Designing an antibody against a lipoyl-binding domain protein from Rikenellaceae

Target, a lipoyl-binding domain-containing protein from Rikenellaceae: MAEKQYDILETMHGCFQTTFSKKHLARKPWEPENPNHIKSNIPGTIVEVCVKEGQQVKAGDILIVFKAMKMNNNIRAAKDGKVLKIDVKEGDNVPNHTVMIEME

Starting antibody Fv, with the heavy chain (H:) and light chain (L:) each numbered sequentially from its first residue: VH: QVQLVQSGAEVKKPGASVKVSCKASGYTFSNYLIHWVRQAPGQGLEWMGTILPILGTTNYAQKFQGRVSMTRDTSTSTVYMELSSLRYEDTAVYYCARNDAYYKGNVLIDTSIKLDYWGQGTLVTVSS VL: QSVLTQPASVSGSPGQSITISCTGTSSDVGRFDYVSWYQQHPGKAPKLMIYEVSKRASGVSSRFSGSKSGNTASLTISGLQAEDEADYYCFSEGSNSNFVFGGGTKLTVL

In silico complex, binder last:
């Protein structure tokens, strides 16, 4: 199936589109990133949700412990703020680009 | 190579302030946390706080709230720690150290907490 | 505010193994696998030896190993050498992004 992906390596100077349809070529329109949404950057598992809705956090506070590729990762607040909504729970398997926490 | 080079020793009187600098090189300065740690003569290591240079956001140990200010200058890859209302007990060697916590996507991400590179230390002596 | 508890001193003879303990609480050492260990020779900055409880920092001898059980982390030095004589500190994160060092352990090689 790699050859149907767009023959990227061999023909990057030109487009190879004989096997594509509008459906396969449709990408989501560009949308601005919501700076208050904290999203997963890779697929993984929520090990722990370390905050509650309405909680005031300081820069450096752990928000979520996230397991990806057999490693726990701390997802920390980069600045002070208030947790508006938590969109995940412990044990959830989340795909990439999943909104996990909405900050105020 | 990653390197943290601190400003030279200082002698201050009680009640004064001191500002210690820590210049970083060999890595993407803005994206990694810097910790400040001090050590009084004959004593152990004491954590003072952190700064994330890209945002200038800080987190201070409770003991130092109100007396410590950590700032940075991204154009010179330098962080600063200022301690005010100095007392004799503030006589110590002050260290900066890099944490490998990394800023991406509006959050800090780390897989470990480790202070992998340290400055050489700055002796601050508070005496009359 | 809290300090991780380490013995004030330990000693051993060349070639022996010694272990330095670091006891915290369920809110720090017992909660996270983020304990690190630092070696400090007199007049010098601390040097990272162990991170994530048991991972050796780059260039650190395999004679150094770390472990954790419950609220206590341990640093073990096997094949003790004169150059291992130094102060050793554990370091951990606690709640609310506070960080804390242990009180330090002076290792003497006899």
């Amino acid at each position: 199936m790699a050859e149907k992906q767009y023959d990227i390596l061999e023909t990057m100077h030109g487009c190879f589109q004989t096997t594509f349809s509008k459906k396969h070529l449709a990408r989501k329109p560009w949308e601005p990133e919501n700076p208050n949404h904290i999203k997963s950057n890779i697929p993984g598992t929520i090990v722990e949700v370390c905050v509650k809705e309405g909680q005031q956090v300081k820069a450096g506070d752990i928000l979520i412990v996230f397991k990806a590729m057999k490693m726990n990762n701390n997802i920390r607040a980069a600045k002070d703020g208030k947790v508006l909504k938590i969109d995940v729970k412990e044990g959830d398997n989340v795909p990439n680009h999943t909104v996990m926490i909405e900050m105020e | 190579q990653v390197q943290l080079v601190q400003s030279g020793a200082e002698v201050k009187k009680p009640g004064a302030s001191v500002k210690v600098s820590c210049k970083a090189s060999g890595y993407t300065f803005s994206n990694y946390l810097i910790h400040w740690v001090r050590q009084a003569p004959g004593q152990g290591l004491e954590w003072m706080g952190t700064i994330l240079p890209i945002l200038g956001t800080t987190n201070y140990a409770q003991k130092f709230q109100g007396r410590v200010s950590m700032t940075r200058d991204t154009s010179t890859s330098t962080v600063y720690m200022e301690l005010s209302s100095l007392r004799y007990e503030d006589t110590a060697v002050y260290y900066c150290a890099r944490n490998d916590a990394y800023y991406k996507g509006n959050v800090l991400i780390d897989t470990s907490i480790k202070l992998d590179y340290w400055g050489q230390g700055t002796l601050v002596t508070v005496s009359s | 505010q809290s300090v991780l508890t380490q013995p004030a001193s330990v000693s051993g003879s060349p070639g022996q193994s010694i272990t330095i303990s670091c006891t915290g609480t369920s809110s720090d050492v017992g909660r996270f696998d983020y304990v690190s260990w630092y070696q400090q020779h007199p007049g010098k900055a601390p040097k990272l030896m162990i991170y994530e409880v048991s991972k050796r920092a780059s260039g650190v001898s395999s004679r150094f190993s770390g472990s954790k059980s419950g609220n206590t982390a341990s640093l073990t030095i096997s094949g003790l050498q004169a150059e291992d004589e130094a102060d050793y500190y554990c370091f951990s994160e606690g709640s609310n992004s506070n960080f804390v060092f242990g009180g330090g352990t002076k290792l003497t090689v006899l």

Every effect on binding described here is calculated from a modelled interface rather than measured in an experiment, and the structures are models too.

Round 1. What happens when three contact residues all become large aromatics: H:leucine 52 to phenylalanine in CDR-H2, H:leucine 108 to phenylalanine in CDR-H3, and L:arginine 31 to tryptophan in CDR-L1?
Prediction: predicted affinity falls, and the baseline stays as it was. Before the changes, H:Leu108 pairs backbone to backbone with target Arg76 and rests against it, L:Arg31 forms a salt bridge with target Glu48, and H:Leu52 only grazes target Ala78. The model gives no dependable placement for the three new side chains, so their contacts can't be compared. One likely cost is charge, since tryptophan cannot form a salt bridge with Glu48, but the three changes can't be separated.

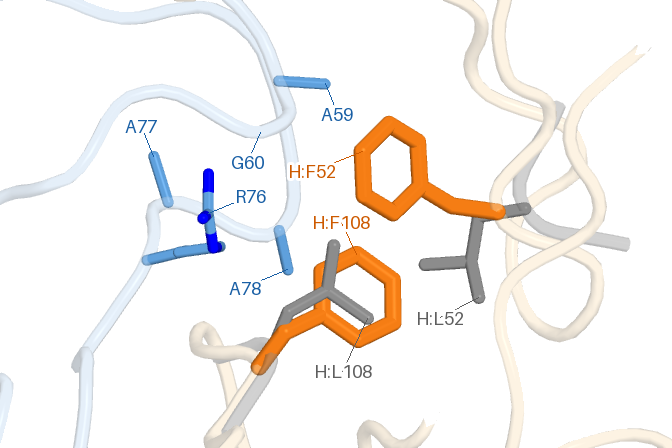
The old side chains (gray) and new ones (orange) for H:leucine 52 to phenylalanine and H:leucine 108 to phenylalanine, near target residues Arg76 and Ala78 (blue). Only one of the repeated predictions is pictured each time, with dashes for its possible hydrogen bonds; the text goes by what most predictions agree on, which may be fewer bonds.

Round 2. At the same CDR-H3 position, what does a change of shape without added bulk do, with H:leucine 108 to isoleucine?
Prediction: predicted affinity rises sharply, and isoleucine joins the baseline. The backbone pairing with target Arg76 survives, and the side chain now covers target Ala78 as well as Arg76. Nearby, H:Asp110 also comes to lie against Arg76. Isoleucine is as greasy as leucine but branches differently, which may let it fit against both residues at once.

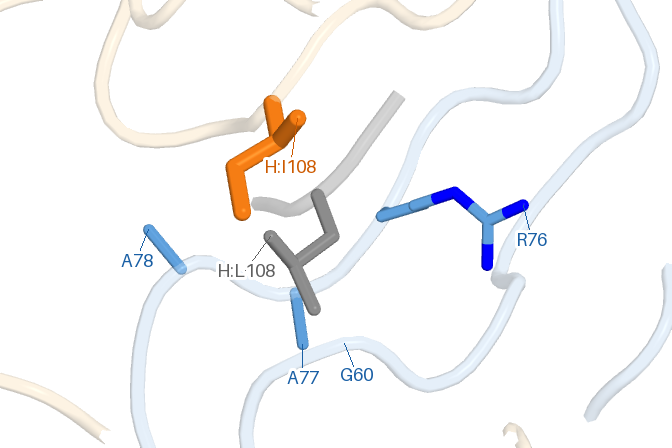
H:leucine 108 to isoleucine, beside target residues Arg76 and Ala78.

Round 3. Can two small polar contacts be retuned together, with H:threonine 57 to serine in CDR-H2 and L:serine 97 to asparagine in CDR-L3?
Prediction: predicted affinity rises, and both changes are kept. H:Ser57 still hydrogen-bonds to the backbone of target Ala78, though it gives up threonine's contact with target Lys79. L:Asn97 trades its predecessor's hydrogen bonds to target Gly60 and Asp61 for one to the backbone of target Ala59, while still touching Asp61. L:Phe32 also gains contact with target Val65. Serine probably holds its place because it keeps the hydroxyl group, but this round can't say which change brings the gain.

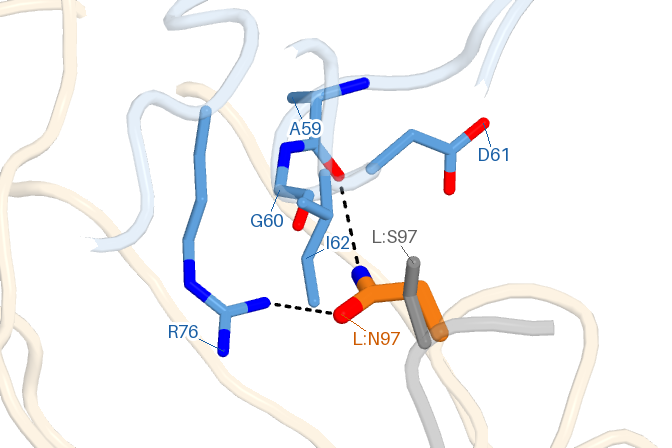
L:serine 97 to asparagine, near target residues Ala59, Gly60 and Asp61.

Round 4. Does a CDR-H3 residue with no steady contact to the target matter, when H:asparagine 99 goes to serine?
Prediction: predicted affinity rises, and serine enters the baseline. Neither side chain has a lasting contact with the target, and the one recorded difference is a loss, as L:Phe32 moves off target Val65. The contacts therefore don't explain the gain. An effect within the loop itself is possible, but nothing here shows it.

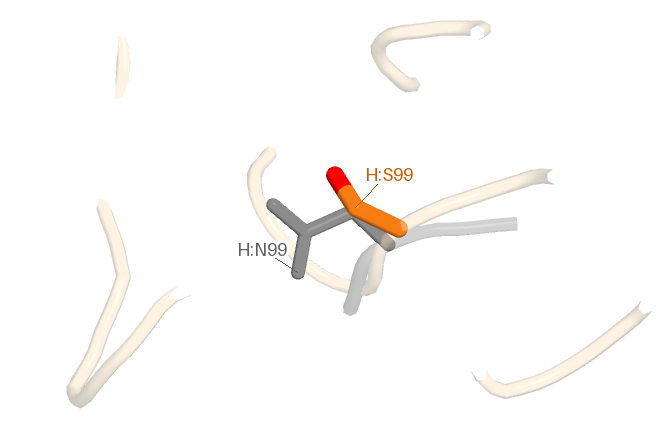
H:asparagine 99 to serine, with no target residue close enough to be drawn.

Round 5. What does a positive charge add in CDR-L3, with L:serine 95 to lysine?
Prediction: predicted affinity barely moves, and the baseline keeps serine. Neither residue settles against the target. Elsewhere, L:Phe32 regains target Val65, while H:Asn59 loses its hydrogen bond to the backbone of target Ala59. The lysine probably has little effect because it finds no partner for its charge.

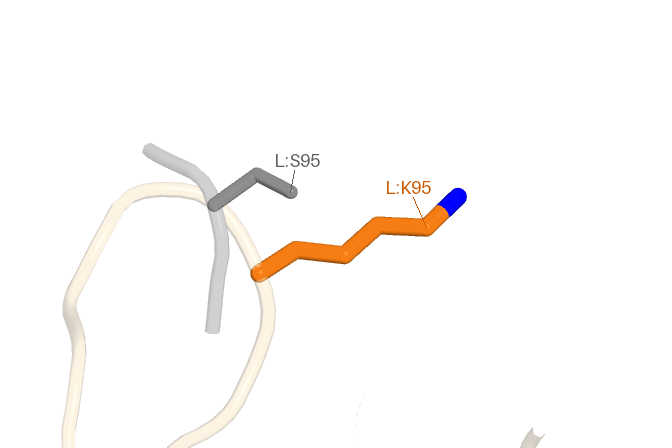
L:serine 95 to lysine, with no target residue close enough to be drawn.

Round 6. Can two greasy CDR-H3 residues take longer side chains, with H:valine 107 to isoleucine and H:isoleucine 109 to methionine?
Prediction: predicted affinity is essentially unchanged, and neither change is carried forward. H:Ile107 sits against target Ile38 and Ile75, just as valine did. H:Met109 gains a firmer contact with target Asn73, where isoleucine had only light touches. Around them, H:Asn59 gains a hydrogen bond to target Asp61, but H:Asn106 loses one to the backbone of target His37. The swaps keep the surface greasy, which may be why the sum is so flat.

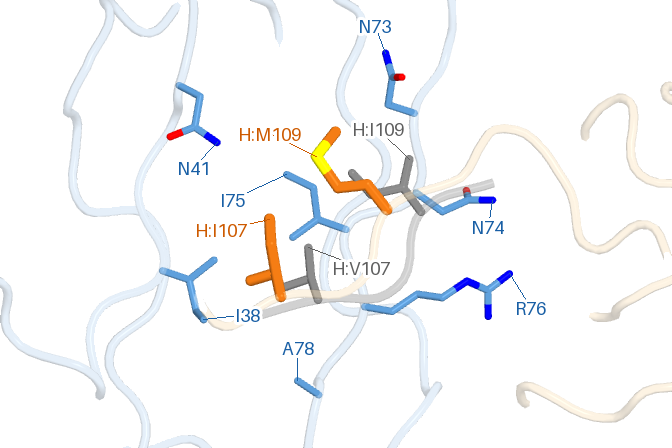
H:valine 107 to isoleucine and H:isoleucine 109 to methionine, near target residues Ile38, Asn73 and Ile75.

Round 7. What if H:serine 112 to glycine in CDR-H3 is combined with L:serine 95 to lysine and L:asparagine 97 to serine, the last restoring the starting residue?
Prediction: predicted affinity rises, and all three changes join the baseline. In the baseline model, L:Asn97 has no steady contact. L:Ser97 brings back hydrogen bonds to target Asp61 and to the backbone of Gly60 and Asp61. H:Gly112 lightly touches target Asn74, and L:Lys95 still reaches nothing. Small, polar serine seems to suit this tight, polar patch, yet the glycine could also be helping. The lysine made little difference alone in round 5.

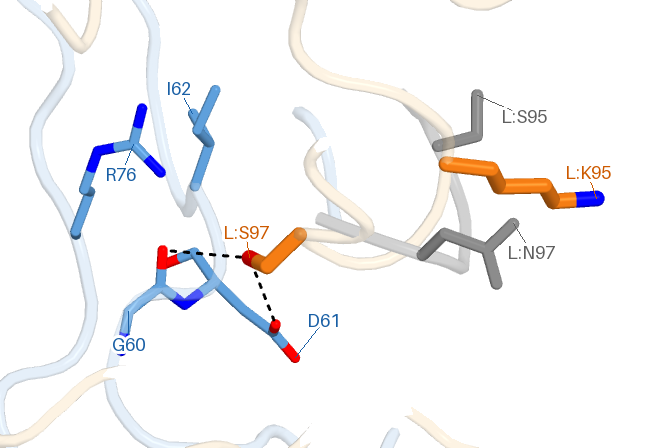
L:asparagine 97 to serine and L:serine 95 to lysine, near target residues Gly60 and Asp61, with the old binder laid onto the new pose.

Round 8. Does the CDR-H3 acid need its charge, or will a neutral polar residue do, with H:aspartate 110 to glutamine?
Prediction: predicted affinity falls, and aspartate stays in the baseline. H:Asp110 pairs by its backbone with target Asn74, hydrogen-bonds to Asn74, and forms a salt bridge with target Arg76. Glutamine keeps the backbone pairing and a hydrogen bond to Arg76, but the salt bridge is gone. The missing negative charge is the likeliest reason, as Arg76 is positively charged.

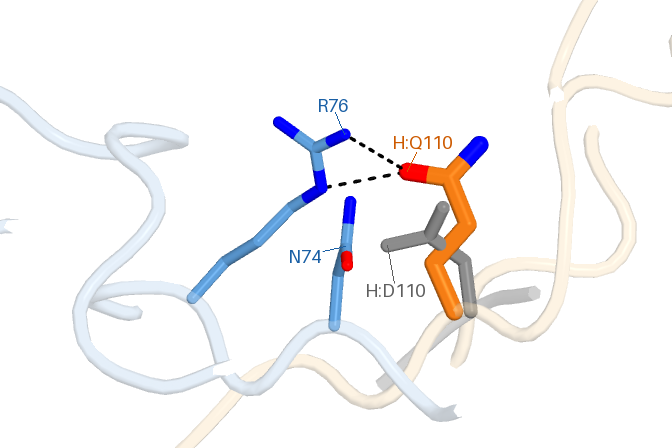
H:aspartate 110 to glutamine, beside target residues Asn74 and Arg76.

Round 9. Will CDR-H2 gain from more greasy surface, with H:leucine 52 to phenylalanine and H:asparagine 59 to methionine?
Prediction: predicted affinity falls, and the baseline is unchanged. H:Phe52 leaves target Ala78 for Ala59 and Gly60. H:Met59 touches Gly60 but loses asparagine's contact with target Lys58 and its hydrogen bond to the backbone of Ala59. Methionine's side chain is a poor substitute for that hydrogen bond, which may account for part of the drop, though the two changes are not separated.

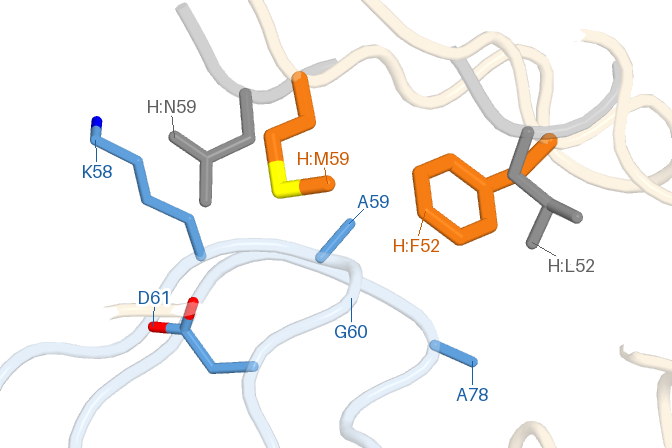
H:leucine 52 to phenylalanine and H:asparagine 59 to methionine, near target residues Lys58, Ala59, Gly60 and Ala78.

Round 10. How do a new charge, a greasy swap and a large aromatic fare together: H:asparagine 106 to aspartate and H:isoleucine 113 to leucine in CDR-H3, with L:serine 97 to tryptophan in CDR-L3?
Prediction: predicted affinity falls steeply, and none of the three is kept. H:Asn106 hydrogen-bonds to the backbone of target Pro35 and His37, and aspartate loses both bonds. H:Leu113 no longer rests on target Arg76. L:Trp97 lies over target Ala59 and Gly60, but serine's hydrogen bonds around Asp61 disappear. Lost polar contacts probably outweigh the added aromatic surface, with no way to divide the blame.

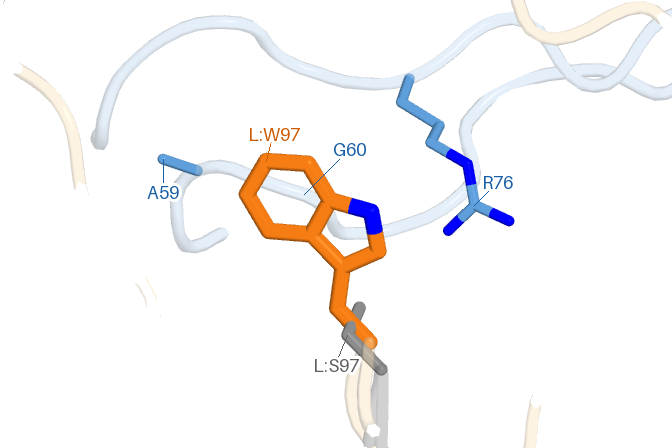
L:serine 97 to tryptophan, near target residues Ala59 and Gly60, with the old binder laid onto the new pose.

Round 11. What follows from H:glycine 112 to leucine in CDR-H3 together with the like-charged swap L:arginine 31 to lysine in CDR-L1?
Prediction: predicted affinity drops heavily, and both changes are left out. L:Lys31 keeps the salt bridge with target Glu48, as its positive charge would allow. H:Leu112 loses glycine's light touch on target Asn74, and neighbouring H:Ile113 comes away from target Arg76. That points suspicion at the bulkier leucine, but only a test of each change alone could confirm it.

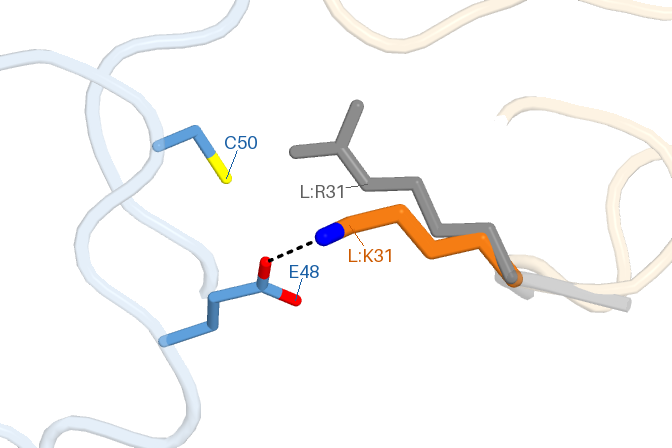
L:arginine 31 to lysine, facing target Glu48.

Round 12. What if the same CDR-H3 acid becomes purely greasy, with H:aspartate 110 to isoleucine?
Prediction: predicted affinity falls sharply, and aspartate remains. H:Ile110 keeps the backbone pairing with target Asn74 and still rests on target Arg76, but both the side chain's hydrogen bond to Asn74 and the salt bridge vanish. H:Leu52, H:Ile108 and H:Ile113 lose contacts too. A greasy side chain probably cannot repay Arg76 for the lost charge.

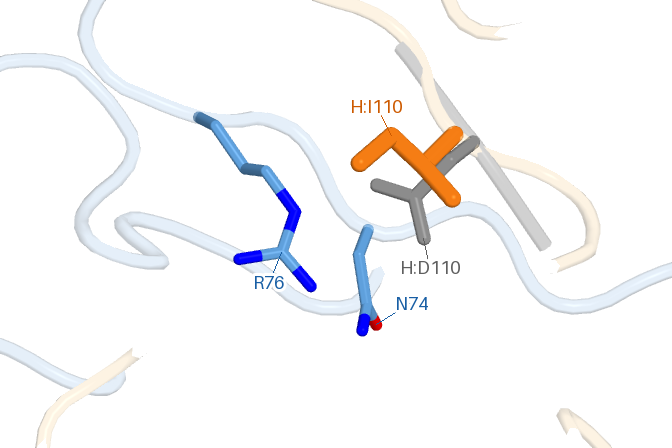
H:aspartate 110 to isoleucine, beside target residues Asn74 and Arg76.

Round 13. Does the ring matter at the edge of CDR-L3, with L:phenylalanine 99 to methionine?
Prediction: predicted affinity stays about level, and phenylalanine is retained. Both side chains make only a glancing contact with target Arg76. With so little contact at stake, swapping one greasy residue for another probably has little to alter.

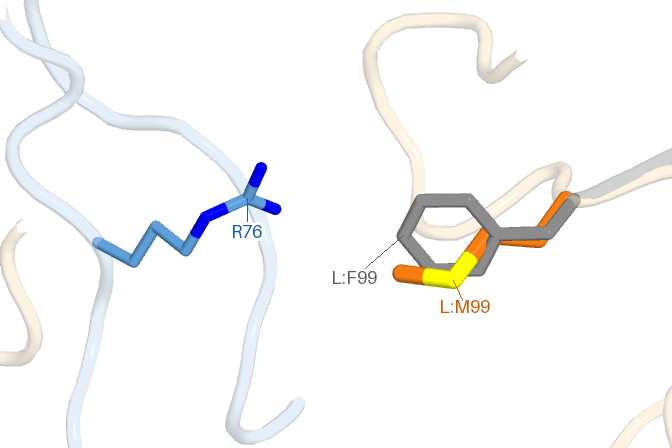
L:phenylalanine 99 to methionine, near target Arg76.

Round 14. Is the hydroxyl needed in CDR-H2, with H:threonine 58 to valine?
Prediction: predicted affinity hardly shifts, and threonine stays. Either residue just brushes target Ala59 and Asp80, although neighbouring H:Ser57 loses its contact with target Lys79. The two side chains are close in size, and threonine's hydroxyl has no recorded hydrogen bond to the target to lose.

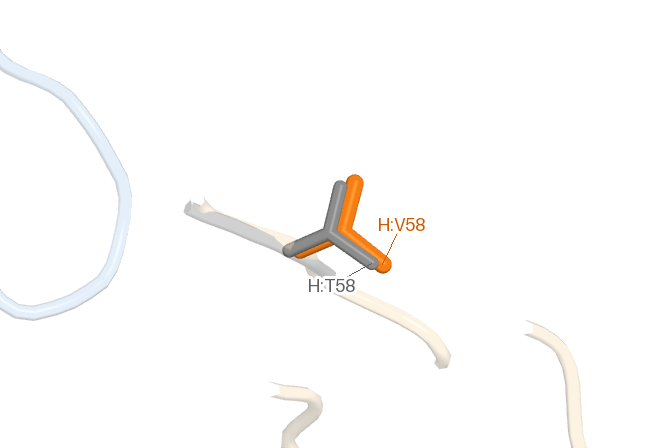
H:threonine 58 to valine, with no target residue close enough to be drawn.

Round 15. What happens when a negative charge is added in CDR-H2 and another removed from CDR-H3, with H:asparagine 59 to glutamate and H:aspartate 110 to valine?
Prediction: predicted affinity falls far below the baseline, which stands. The model places neither new side chain dependably, so only the old contacts can be described: asparagine's with target Lys58 and Ala59, and aspartate's with Asn74 and Arg76. Valine cannot form the salt bridge to Arg76, a likely part of the loss, while glutamate's share is unknown.

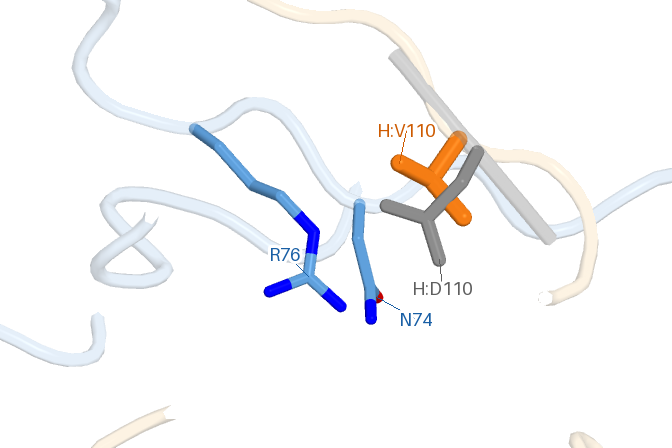
H:aspartate 110 to valine, beside target residues Asn74 and Arg76.

The best design overall is the baseline set in round 7, with predicted affinity far above the start. It carries H:Ser57, H:Ser99, H:Ile108, H:Gly112 and L:Lys95.

Final antibody Fv, heavy and light chains: VH: QVQLVQSGAEVKKPGASVKVSCKASGYTFSNYLIHWVRQAPGQGLEWMGTILPILGSTNYAQKFQGRVSMTRDTSTSTVYMELSSLRYEDTAVYYCARSDAYYKGNVIIDTGIKLDYWGQGTLVTVSS VL: QSVLTQPASVSGSPGQSITISCTGTSSDVGRFDYVSWYQQHPGKAPKLMIYEVSKRASGVSSRFSGSKSGNTASLTISGLQAEDEADYYCFSEGKNSNFVFGGGTKLTVL

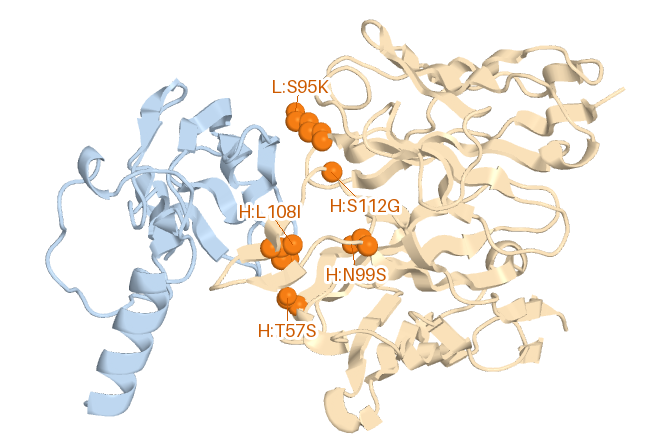
The whole final complex, with the target in pale blue, the binder in pale orange, and the side chains that differ from the start as orange spheres.

What does this target want from a binder? The predictions favor, above all, a negative charge facing target Arg76. H:Asp110 supplies it, and glutamine and isoleucine each lower predicted affinity when tried alone. L:Glu93 makes a second salt bridge to Arg76, though it was never varied. Beside them, position H:108 favors a compact, branched, greasy side chain: isoleucine clearly beats leucine, while phenylalanine appeared only in a losing trio. H:Val107 covers target Ile38 and Ile75, where isoleucine also seems tolerated.

Around target Lys58 to Asp61, small polar side chains look best. L:Ser97 and H:Asn59 make hydrogen bonds there, and the larger or greasier replacements lost, though always alongside other changes. Asparagine at L:97 did appear in one winning pair, so serine's advantage is likely rather than settled. H:Ser57 and H:Asn106 also hydrogen-bond to the target's backbone and are worth preserving. A positive charge at L:31 suits target Glu48.

The predictions advise against removing the charge at H:110 and, more tentatively, against bulk at H:112, L:97 or H:52. Positions with little contact, such as H:58 and L:99, offer little to gain from the swaps tried. H:Ser99 is a reminder that a predicted gain can come without a contact to explain it.